Mutations in an antibody Fv designed against a bacterial ABM domain-containing protein

The target was a bacterial ABM domain-containing protein, modelled with this sequence: MERIVIVAYKPFKGKENQLMELSTSHWKTLHDLGLVSDRRPILMQAKDKTVIEVFGWKSKQAMEEAHSNPTMNKMWSAYAEVCQYIPIGSVEEANALFSEFNPLEI

The starting Fv, with VH and VL each numbered sequentially, was: VH: QVQLVQSGAEVKKPGSSVKVSCKASGYTFTKYYMHWVRQAPGQGLEWIGVINPEIDFSAYNQKFKGRATITADKSTSTAYMELSSLRSEDTAVYYCARAPKIGFYDENDVDVWGQGTLVTVSS VL: QIQLTQSPSSLSASVGDRVTITCSASSSVELLYWYQQKPGKAPKAWIYKASNLASGVPSRFSGSGSGTDYTLTISSLQPEDFATYYCQQHLIFRWTFGGGTKVEIK

A model of the two together, with the target as the first chain:
């Protein structure tokens, strides 16, 4: 029932710090709302400043419920002002035999 | 059959307001986002903003923040876009468009557009 | 913020011609749509997610591309294909349109 996702956020030029601020609280906000599993998330950064987040939704239903949550709608609309979502395969490091990223603290 | 039916054309004076309606049918109104887009004569498409009707959450293109207000009435499955302090540059066709919510795209869930509402702002 | 640049802005072509129009993004995009618009009509979704034809779109249309560079191709123009075509990035809380490509009869 858990659904693990890899999300890549490519910041707009000059918005790198704003993306970082959002990213440090994103998983905890979801967790406080009971929407994600207890699996600890991984937050990391590519050389081009793309932020990558790996975490588990409790279920498909929990993922759907997030779209009805006002806090998450507000947070994701803030993401839209500072970055775009990109496929993990568009991240240069993800195409190497060993994908290496800089860890970020949650 | 998914349909978006918009209110009729309007002629407005500078400095006034207009409120365009978009009545949805053929689907569950609260399960989709509703966008508003305008097109000035001879120009391209310009995004105004979006509403999540389930929770009345709206987000706007910064160009229109402070002048545009997007709302929805769940009981009538109708979205509204109000634009205040009208100028001649606001003369355009205004469209509503239904779009899927994040993470739940289906290959059959393409966006659907209303017929457009011409708003003419003239002195 | 992503900019979408379409090329050409207009073109003249004859029935039966092969037509290619391009959309270049200022950075990698996740969801790229194509729309067809005829004068006095609302835009219609034509191609979604770069290469998938919307329902009812003739097979002479195709879309391709990934990352920053996308194309719409019409293999053999028909009279009903004379229209303006827009590319669009379909973000959660932000839509961005290209400037359009007008396809006219020669």
């Amino acid at each position: 029932m858990e659904r693990i996702v890899i999300v890549a956020y490519k910041p707009f030029k000059g918005k790198e710090n704003q993306l970082m601020e959002l990213s440090t609280s994103h998983w905890k906000t979801l967790h406080d709302l009971g929407l994600v599993s207890d699996r600890r998330p991984i937050l990391m950064q590519a050389k081009d400043k793309t932020v990558i987040e790996v975490f588990g939704w409790k279920s498909k239903q929990a993922m759907e419920e997030a779209h009805s949550n006002p806090t998450m709608n507000k947070m994701w609309s803030a993401y839209a002002e500072v970055c775009q979502y990109i496929p993990i395969g568009s991240v240069e490091e993800a195409n190497a035999l060993f994908s290496e990223f800089n860890p970020l603290e949650i | 059959q998914v349909q978006l039916v918009q209110s009729g054309a309007e002629v407005k004076k500078p400095g006034s307001s207009v409120k365009v309606s978009c009545k949805a049918s053929g689907y569950t109104f609260t399960k989709y986002y509703m966008h508003w887009v305008r097109q000035a004569p001879g120009q391209g498409l310009e995004w105004i903003g979006v509403i999540n009707p389930e929770i009345d959450f709206s987000a706007y293109n910064q160009k229109f923040k402070g002048r545009a207000t997007i709302t929805a009435d769940k009981s009538t499955s109708t979205a509204y876009m109000e634009l205040s302090s009208l100028r001649s540059e606001d003369t355009a066709v205004y469209y509503c468009a239904r779009a899927p919510k994040i993470g739940f795209y289906d290959e059959n869930d393409v966006d659907v557009w209303g017929q457009g509402t011409l708003v003419t702002v003239s002195s | 913020q992503i900019q979408l640049t379409q090329s050409p802005s207009s073109l003249s072509a004859s029935v039966g011609d092969r037509v290619t129009i391009t959309c270049s993004a200022s950075s990698s995009v996740e969801l790229l749509y194509w729309y067809q618009q005829k004068p006095g009509k609302a835009p219609k979704a034509w191609i979604y997610k770069a290469s998938n034809l919307a329902s009812g779109v003739p097979s002479r249309f195709s879309g391709s591309g990934s990352g920053t560079d996308y194309t719409l191709t019409i293999s053999s123009l028909q009279p009903e294909d004379f229209a303006t075509y827009y590319c669009q990035q379909h973000l959660i809380f932000r839509w961005t349109f290209g400037g359009g490509t007008k396809v006219e009869i020669k």

All structures and effects described here are computational predictions, and none was tested in the laboratory.

The first design had leucine in place of VH Ile55 and methionine in place of VL Gln89. The isoleucine had rested against target Ser68, Pro70 and Asn73, and the glutamine had hydrogen-bonded to target Gln84. The design ranked lower than the starting Fv, which remained the template, the best design so far and the basis for further mutations. No reliable complex was predicted, so either the altered branching or the missing amide could have been responsible.

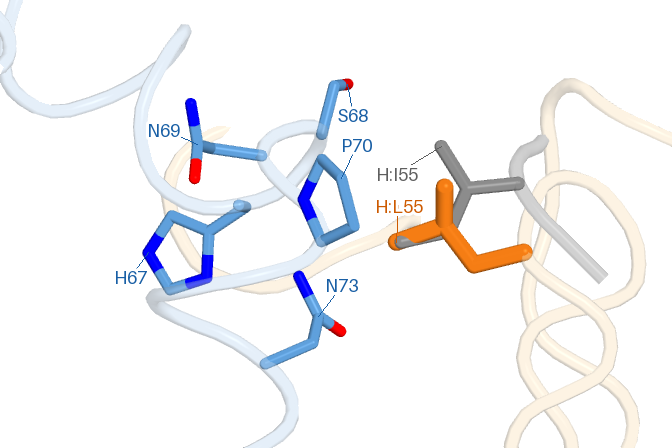
Leucine in place of VH Ile55, with the old side chain gray, the new one orange, and target His67, Ser68, Asn69, Pro70 and Asn73 blue. The close-ups each come from a single predicted structure, whose polar contacts are dashed; the discussion ignores those that don't recur across predictions.

Isoleucine was next placed in CDR-H2 instead of VH Asn52, which had hydrogen-bonded to target Asn73 and the backbone of target His67. Predicted binding was weaker. The variant could not be positioned with confidence, but an isoleucine side chain cannot form those bonds, which probably explained the decline.

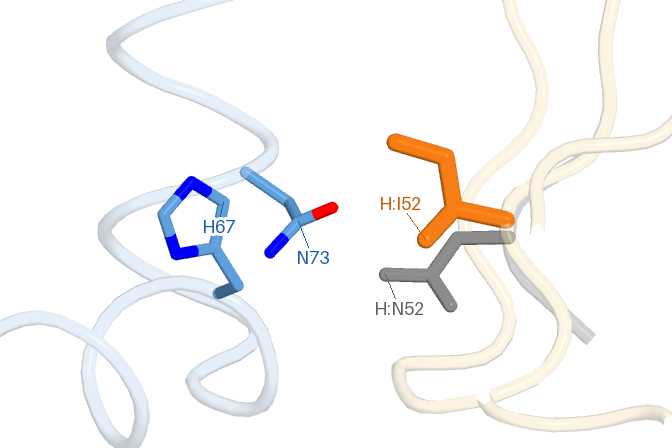
Isoleucine in place of VH Asn52, overlaid on the template's pose beside target His67 and Asn73.

Tyrosine in place of VH Phe104 was combined with glutamine in place of VL Glu30. The phenylalanine had contacted target Met63 and Glu64, while the glutamate had only grazed target Gln84 and Ile86. This design was a better predicted binder and became the template. VH Tyr104 lay against target Glu64, and VL Gln30 remained peripheral. Elsewhere, hydrogen bonds formed from VH Tyr33 to target His67 and from VL Ser28 to target Ser90, and VL Gln1 reached target Phe12. The gain may have reflected a general adjustment of fit and could not be assigned to either mutation.

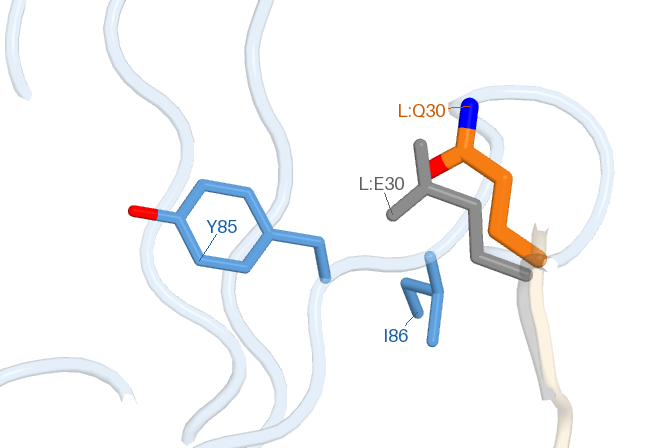
Glutamine in place of VL Glu30, near target Tyr85 and Ile86.

The following design carried tyrosine in place of VH Lys101, which had lain against target His67, and asparagine in place of VL Leu91, which had made marginal contact with target Tyr85. It outperformed the template in silico, and both mutations were kept. VH Tyr101 maintained the histidine contact, while VL Asn91 met target Gln84 and hydrogen-bonded to the backbone of target Cys83 and Tyr85. Nearby, VL Ile92 engaged target Tyr79 and Ala80, and VL Arg94 formed a salt bridge with target Glu81. An amide plausibly suited the target strand's available backbone groups better than leucine did, although the two mutations were not separated.

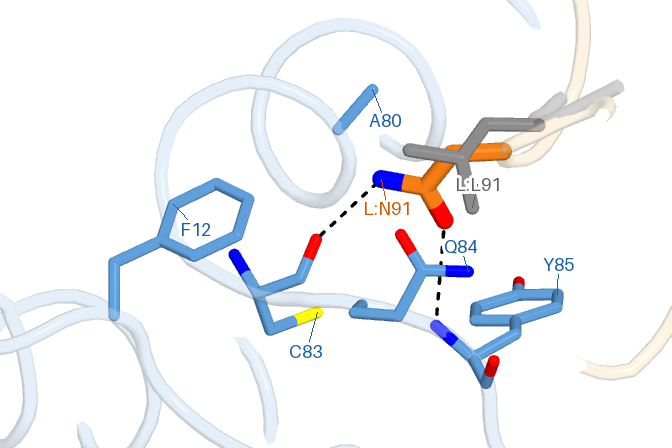
Asparagine in place of VL Leu91, with target Cys83, Gln84 and Tyr85.

Lysine was then restored in place of VH Tyr101, alongside tyrosine in place of VL Phe93. The old rings had contacted target His67 and Ser77, respectively. The pair was predicted to be deleterious. VL Tyr93 added hydrogen bonds to target Asn73, but VH Lys101 only skimmed target His67 and Ser68. Losing aromatic packing against the histidine may have outweighed the new bonds.

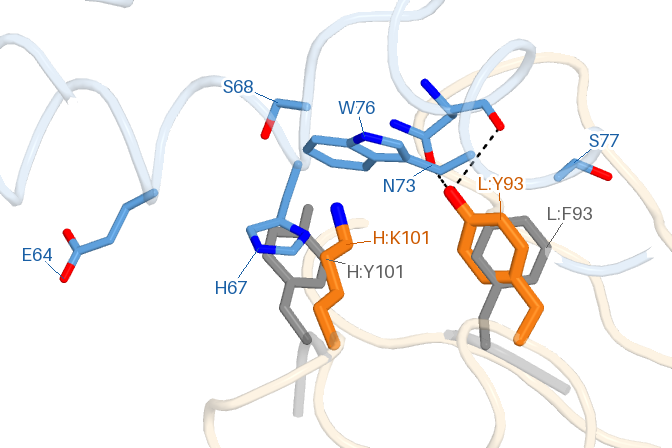
Tyrosine in place of VL Phe93 and lysine in place of VH Tyr101, with target His67, Ser68, Asn73 and Ser77.

Another design had lysine in place of VH Tyr33, asparagine in place of VH Tyr104 and glycine in place of VL Phe93. On the target, the first of these rings had brushed His67 and Asn73, the second had contacted Glu64 and His67, and the third had rested on Ser77. The design ranked lower. Neither the asparagine nor the glycine held a stable contact, the lysine scarcely reached target Asn73, and VH Tyr101 lost its packing against target His67. Removing so much aromatic surface probably loosened the fit.

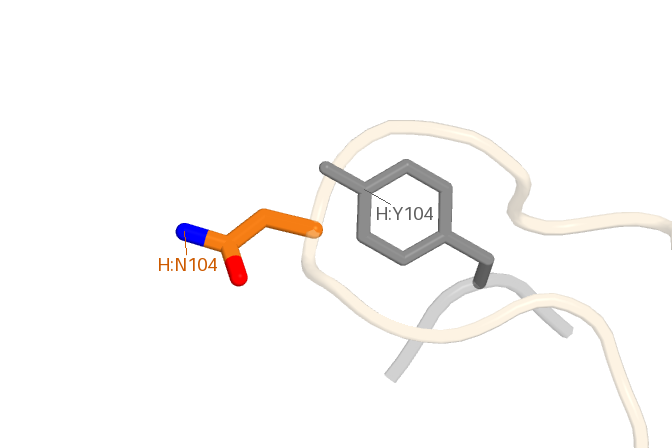
Asparagine in place of VH Tyr104, with the template overlaid on the new pose and no target residue close enough to draw.

Isoleucine was introduced in place of both VH Phe57 and VL Val29. The phenylalanine had covered target Asn73, Lys74 and Ser77, whereas the valine had lightly touched target Gln84, Tyr85 and Pro87. Predicted binding was much weaker, and no dependable pose emerged. Isoleucine may have been unable to cover the target helix as the flat ring had, though added bulk in VL could also have contributed.

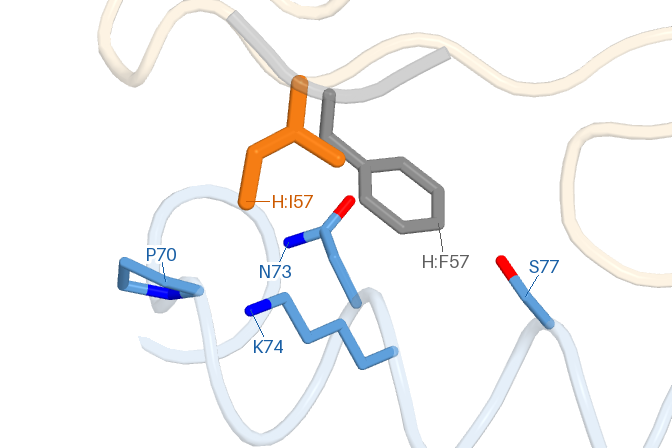
Isoleucine in place of VH Phe57, with target Pro70, Asn73, Lys74 and Ser77.

Histidine in place of VL Gln89 altered a hydrogen-bond partner of target Gln84. This design underperformed the template in silico. The histidine still bonded to that residue, and the VL Ser28 backbone now did too, but VL Ser28 and Gln30 lost their packing against target Ile86. The rigid ring may have preserved the local bond at the expense of the fit of CDR-L1.

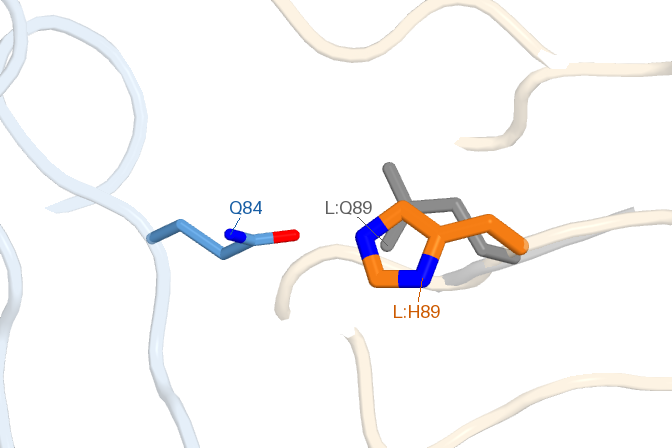
Histidine in place of VL Gln89, beside target Gln84.

Aspartate was then tried in place of VL Phe93, which had leaned on target Ser77. The mutation was predicted to be beneficial and entered the template. VL Asp93 kept that contact and added a hydrogen bond to the serine, as did neighbouring VL Arg94. A short hydrogen-bond acceptor apparently matched the serine hydroxyl better than a nonpolar ring did. The longer tyrosine tried earlier had bonded to target Asn73 instead.

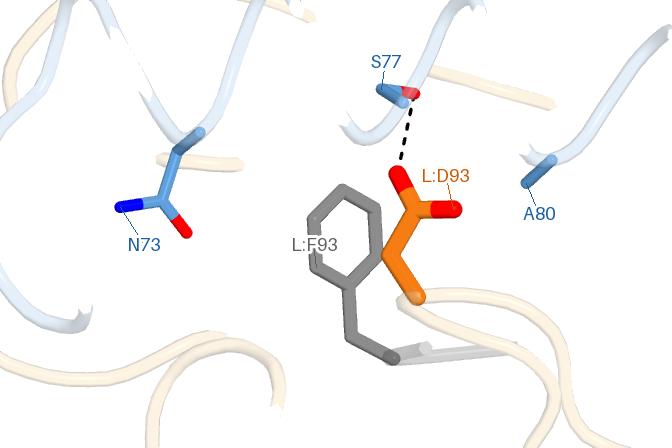
Aspartate in place of VL Phe93, with target Asn73, Ser77 and Ala80.

The next design combined aspartate in place of VH Glu54, proline in place of VL Ser27 and tryptophan in place of VL Ile92. The glutamate had lacked a persistent contact, the serine had grazed target Lys10, and the isoleucine had sat against target Trp76, Tyr79 and Ala80. Predicted binding was stronger, and this design became the template. VH Asp54 hydrogen-bonded to target Ser68, and VL Pro27 and Ile2 met target Phe12. VL Trp92 retained the isoleucine's contacts and extended to target Tyr9, Cys83 and Tyr85, bonding to the cysteine backbone. Either the better-placed carboxylate or the added nonpolar packing could have accounted for the gain.

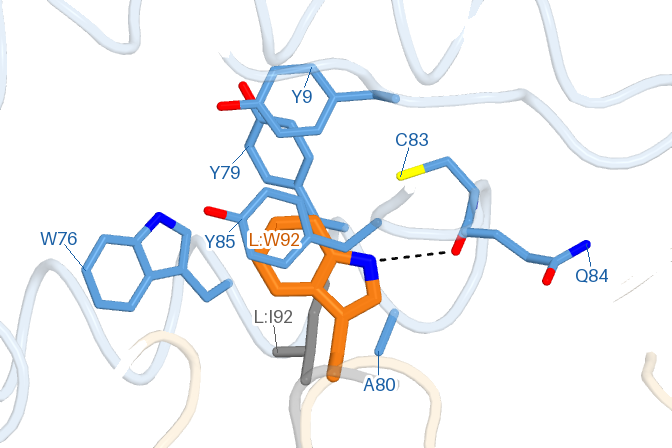
Tryptophan in place of VL Ile92, among target Tyr9, Trp76, Tyr79, Ala80, Cys83 and Tyr85.

In CDR-H3, phenylalanine in place of VH Tyr101 was paired with arginine in place of VH Tyr104. The former tyrosine had rested on target His67, and the latter now only brushed target Glu64 and His67. The pair was predicted to be neutral and was not retained. VH Phe101 preserved the histidine contact, suggesting that the hydroxyl was dispensable. VH Arg104 formed a salt bridge with target Glu64, whose value may have been offset by the cost of desolvating the charges.

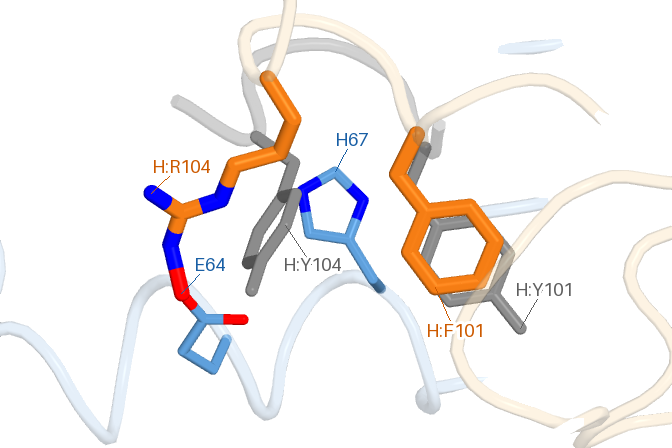
Arginine in place of VH Tyr104 and phenylalanine in place of VH Tyr101, with target Glu64 and His67.

Leucine was put in place of VH Ala59, which had been just within reach of target Ser77. The result was a poorer predicted binder. The larger side chain made the same marginal contact, so the contacts did not explain the decline.

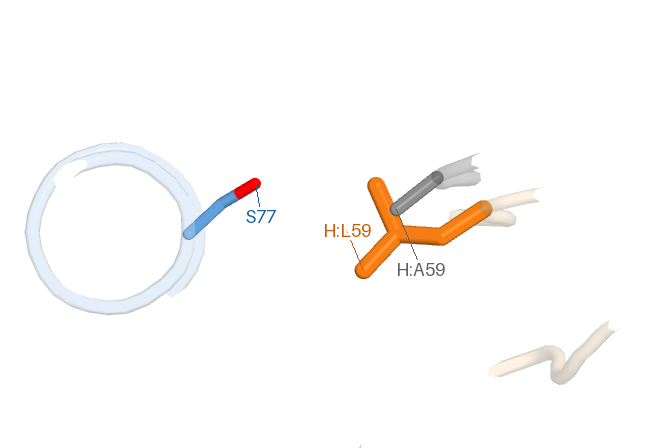
Leucine in place of VH Ala59, near target Ser77.

Phenylalanine in place of VH Tyr33 removed the hydroxyl from a residue that had lightly touched target Asn73. The design ranked lower. That light contact persisted, but VL Trp92 gained contact with target His67 while losing target Tyr9, Tyr79 and its bond to the Cys83 backbone. The hydroxyl may therefore have helped indirectly, by organizing the surrounding interface.

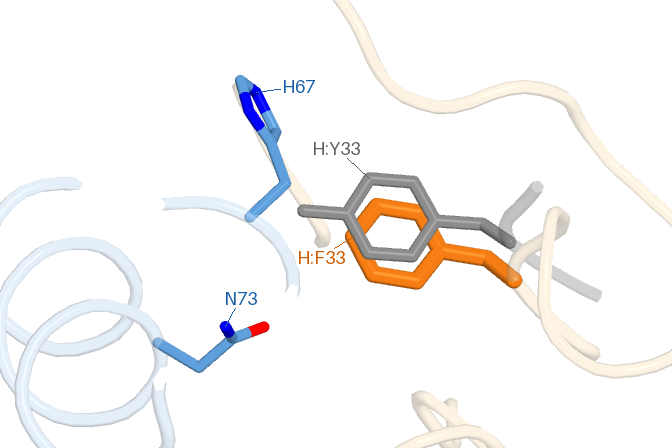
Phenylalanine in place of VH Tyr33, with target His67 and Asn73.

Two starting residues were then restored, glutamate in place of VL Gln30 and isoleucine in place of VL Trp92. The glutamine had contacted target Ile86 and Pro87, and the tryptophan had spanned the largely aromatic patch around target Trp76 and Tyr85. Predicted binding was essentially unchanged, and the template stood. VL Glu30 kept the glutamine's contacts and hydrogen-bonded to target Ser90, while VL Ile92 still reached target Tyr79, Ala80 and Tyr85. Enough packing evidently remained in the model to accommodate the pair.

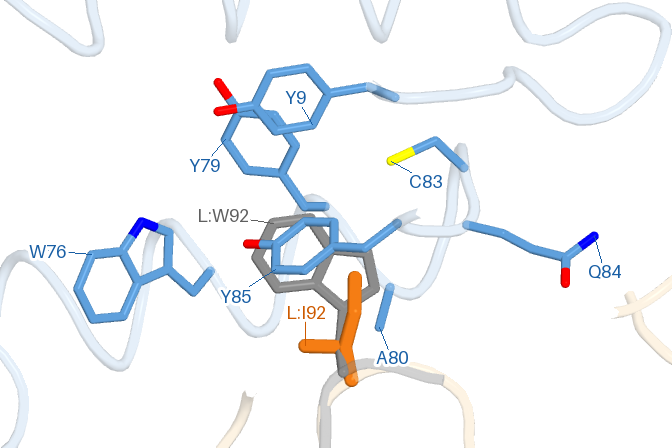
Isoleucine in place of VL Trp92, with target Tyr9, Trp76, Tyr79, Ala80 and Tyr85.

Glutamate was tested in place of VH Phe57, the ring lying across target Asn73, Lys74 and Ser77. This design was a far poorer predicted binder and yielded no trustworthy pose. Together with the earlier isoleucine variant, it suggested that this helical surface favored a broad aromatic face, even with target Lys74 available as a partner for an acid.

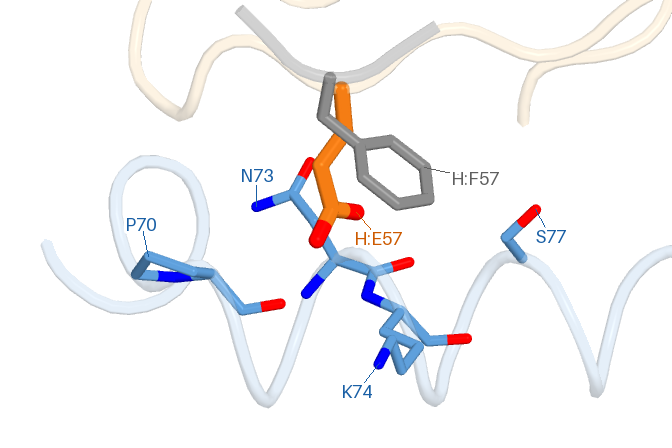
Glutamate in place of VH Phe57, overlaid on the template's pose beside target Pro70, Asn73, Lys74 and Ser77.

Isoleucine in place of VL Trp92 was also examined alone, removing the ring that had contacted target Tyr9, Trp76, Tyr79, Ala80, Cys83 and Tyr85. The design ranked about level with the template and was not adopted. Isoleucine retained target Trp76, Tyr79, Ala80 and Tyr85, which appeared sufficient. The earlier gain that accompanied tryptophan thus probably owed more to VH Asp54, VL Pro27 or both.

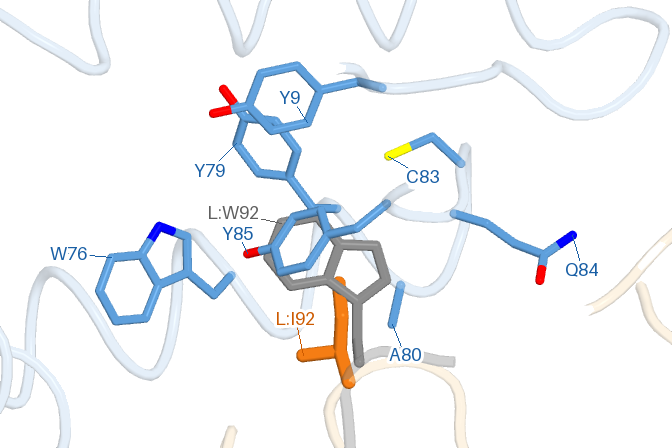
Isoleucine in place of VL Trp92, among target Tyr9, Trp76, Tyr79, Ala80, Cys83 and Tyr85.

A further design had isoleucine in place of VH Asp54, lysine in place of VH Tyr101 and proline in place of VL Trp92. The old residues had, respectively, hydrogen-bonded to target Ser68, rested on target His67 and covered the aromatic patch. It underperformed the template in silico by a wide margin. VH Ile54 touched the serine without bonding, VH Lys101 held no stable contact, and VL Pro92 reached only target Tyr85. Losses at several sites probably added up, although their shares were unresolved.

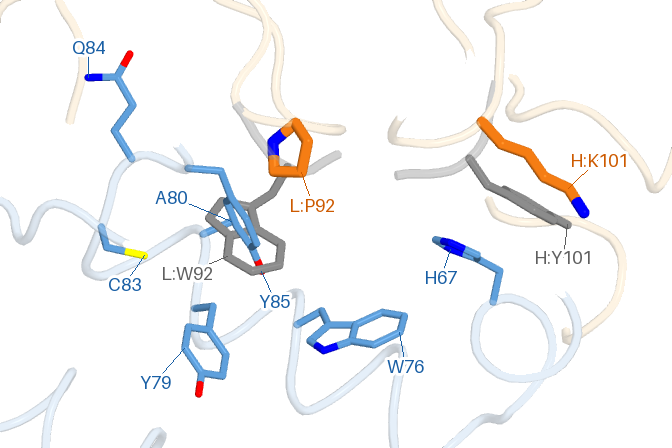
Proline in place of VL Trp92 and lysine in place of VH Tyr101, with target His67, Trp76, Tyr79, Ala80 and Tyr85.

The best design overall carried VH Asp54, Tyr101 and Tyr104 with VL Pro27, Gln30, Asn91, Trp92 and Asp93. It ranked far higher than the starting Fv, and its interface was predicted with moderate confidence.

Its sequence was: VH: QVQLVQSGAEVKKPGSSVKVSCKASGYTFTKYYMHWVRQAPGQGLEWIGVINPDIDFSAYNQKFKGRATITADKSTSTAYMELSSLRSEDTAVYYCARAPYIGYYDENDVDVWGQGTLVTVSS VL: QIQLTQSPSSLSASVGDRVTITCSASPSVQLLYWYQQKPGKAPKAWIYKASNLASGVPSRFSGSGSGTDYTLTISSLQPEDFATYYCQQHNWDRWTFGGGTKVEIK

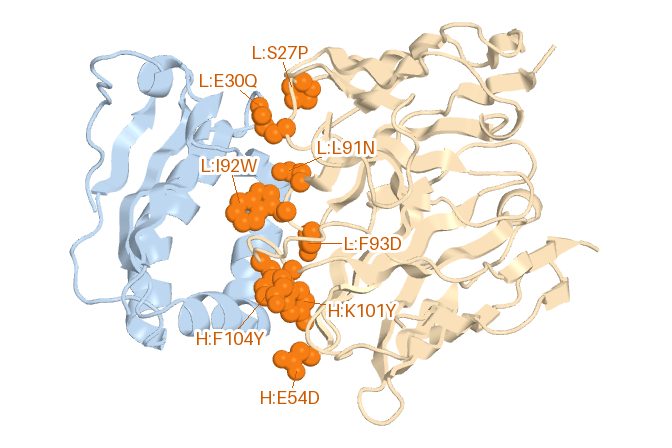
The whole final complex, with the target pale blue, the Fv pale orange and side chains that differ from the start as orange spheres.

Against the target's helices, the predictions favored an aromatic ring at VH 57 and a hydrogen-bonding amide at VH 52. Aspartate was preferred to phenylalanine at VL 93, although it was not among the final model's main contacts. Evidence from combined mutations also supported an aromatic residue at VH 101 against target His67, aspartate at VH 54 beside target Ser68, and isoleucine at VH 55. Around the target strand, the favored design offered an amide at VL 91 to the backbone of target Cys83 and Tyr85, with proline at VL 27 against target Phe12 and VL Arg94 paired with target Glu81. VL 92 appeared to need a sizeable hydrophobic side chain, with isoleucine and tryptophan serving about equally.

The predictions argued against exchanging the rings at VH 57 and 101 for charged residues, placing a nonpolar residue at VH 52, enlarging VH Ala59 to leucine, and replacing VH Tyr33 or VL Gln89. Overall, they favored aromatic cover on the helices and short polar side chains matched to the target's serines and backbone, while additional contacts alone did not ensure stronger predicted binding.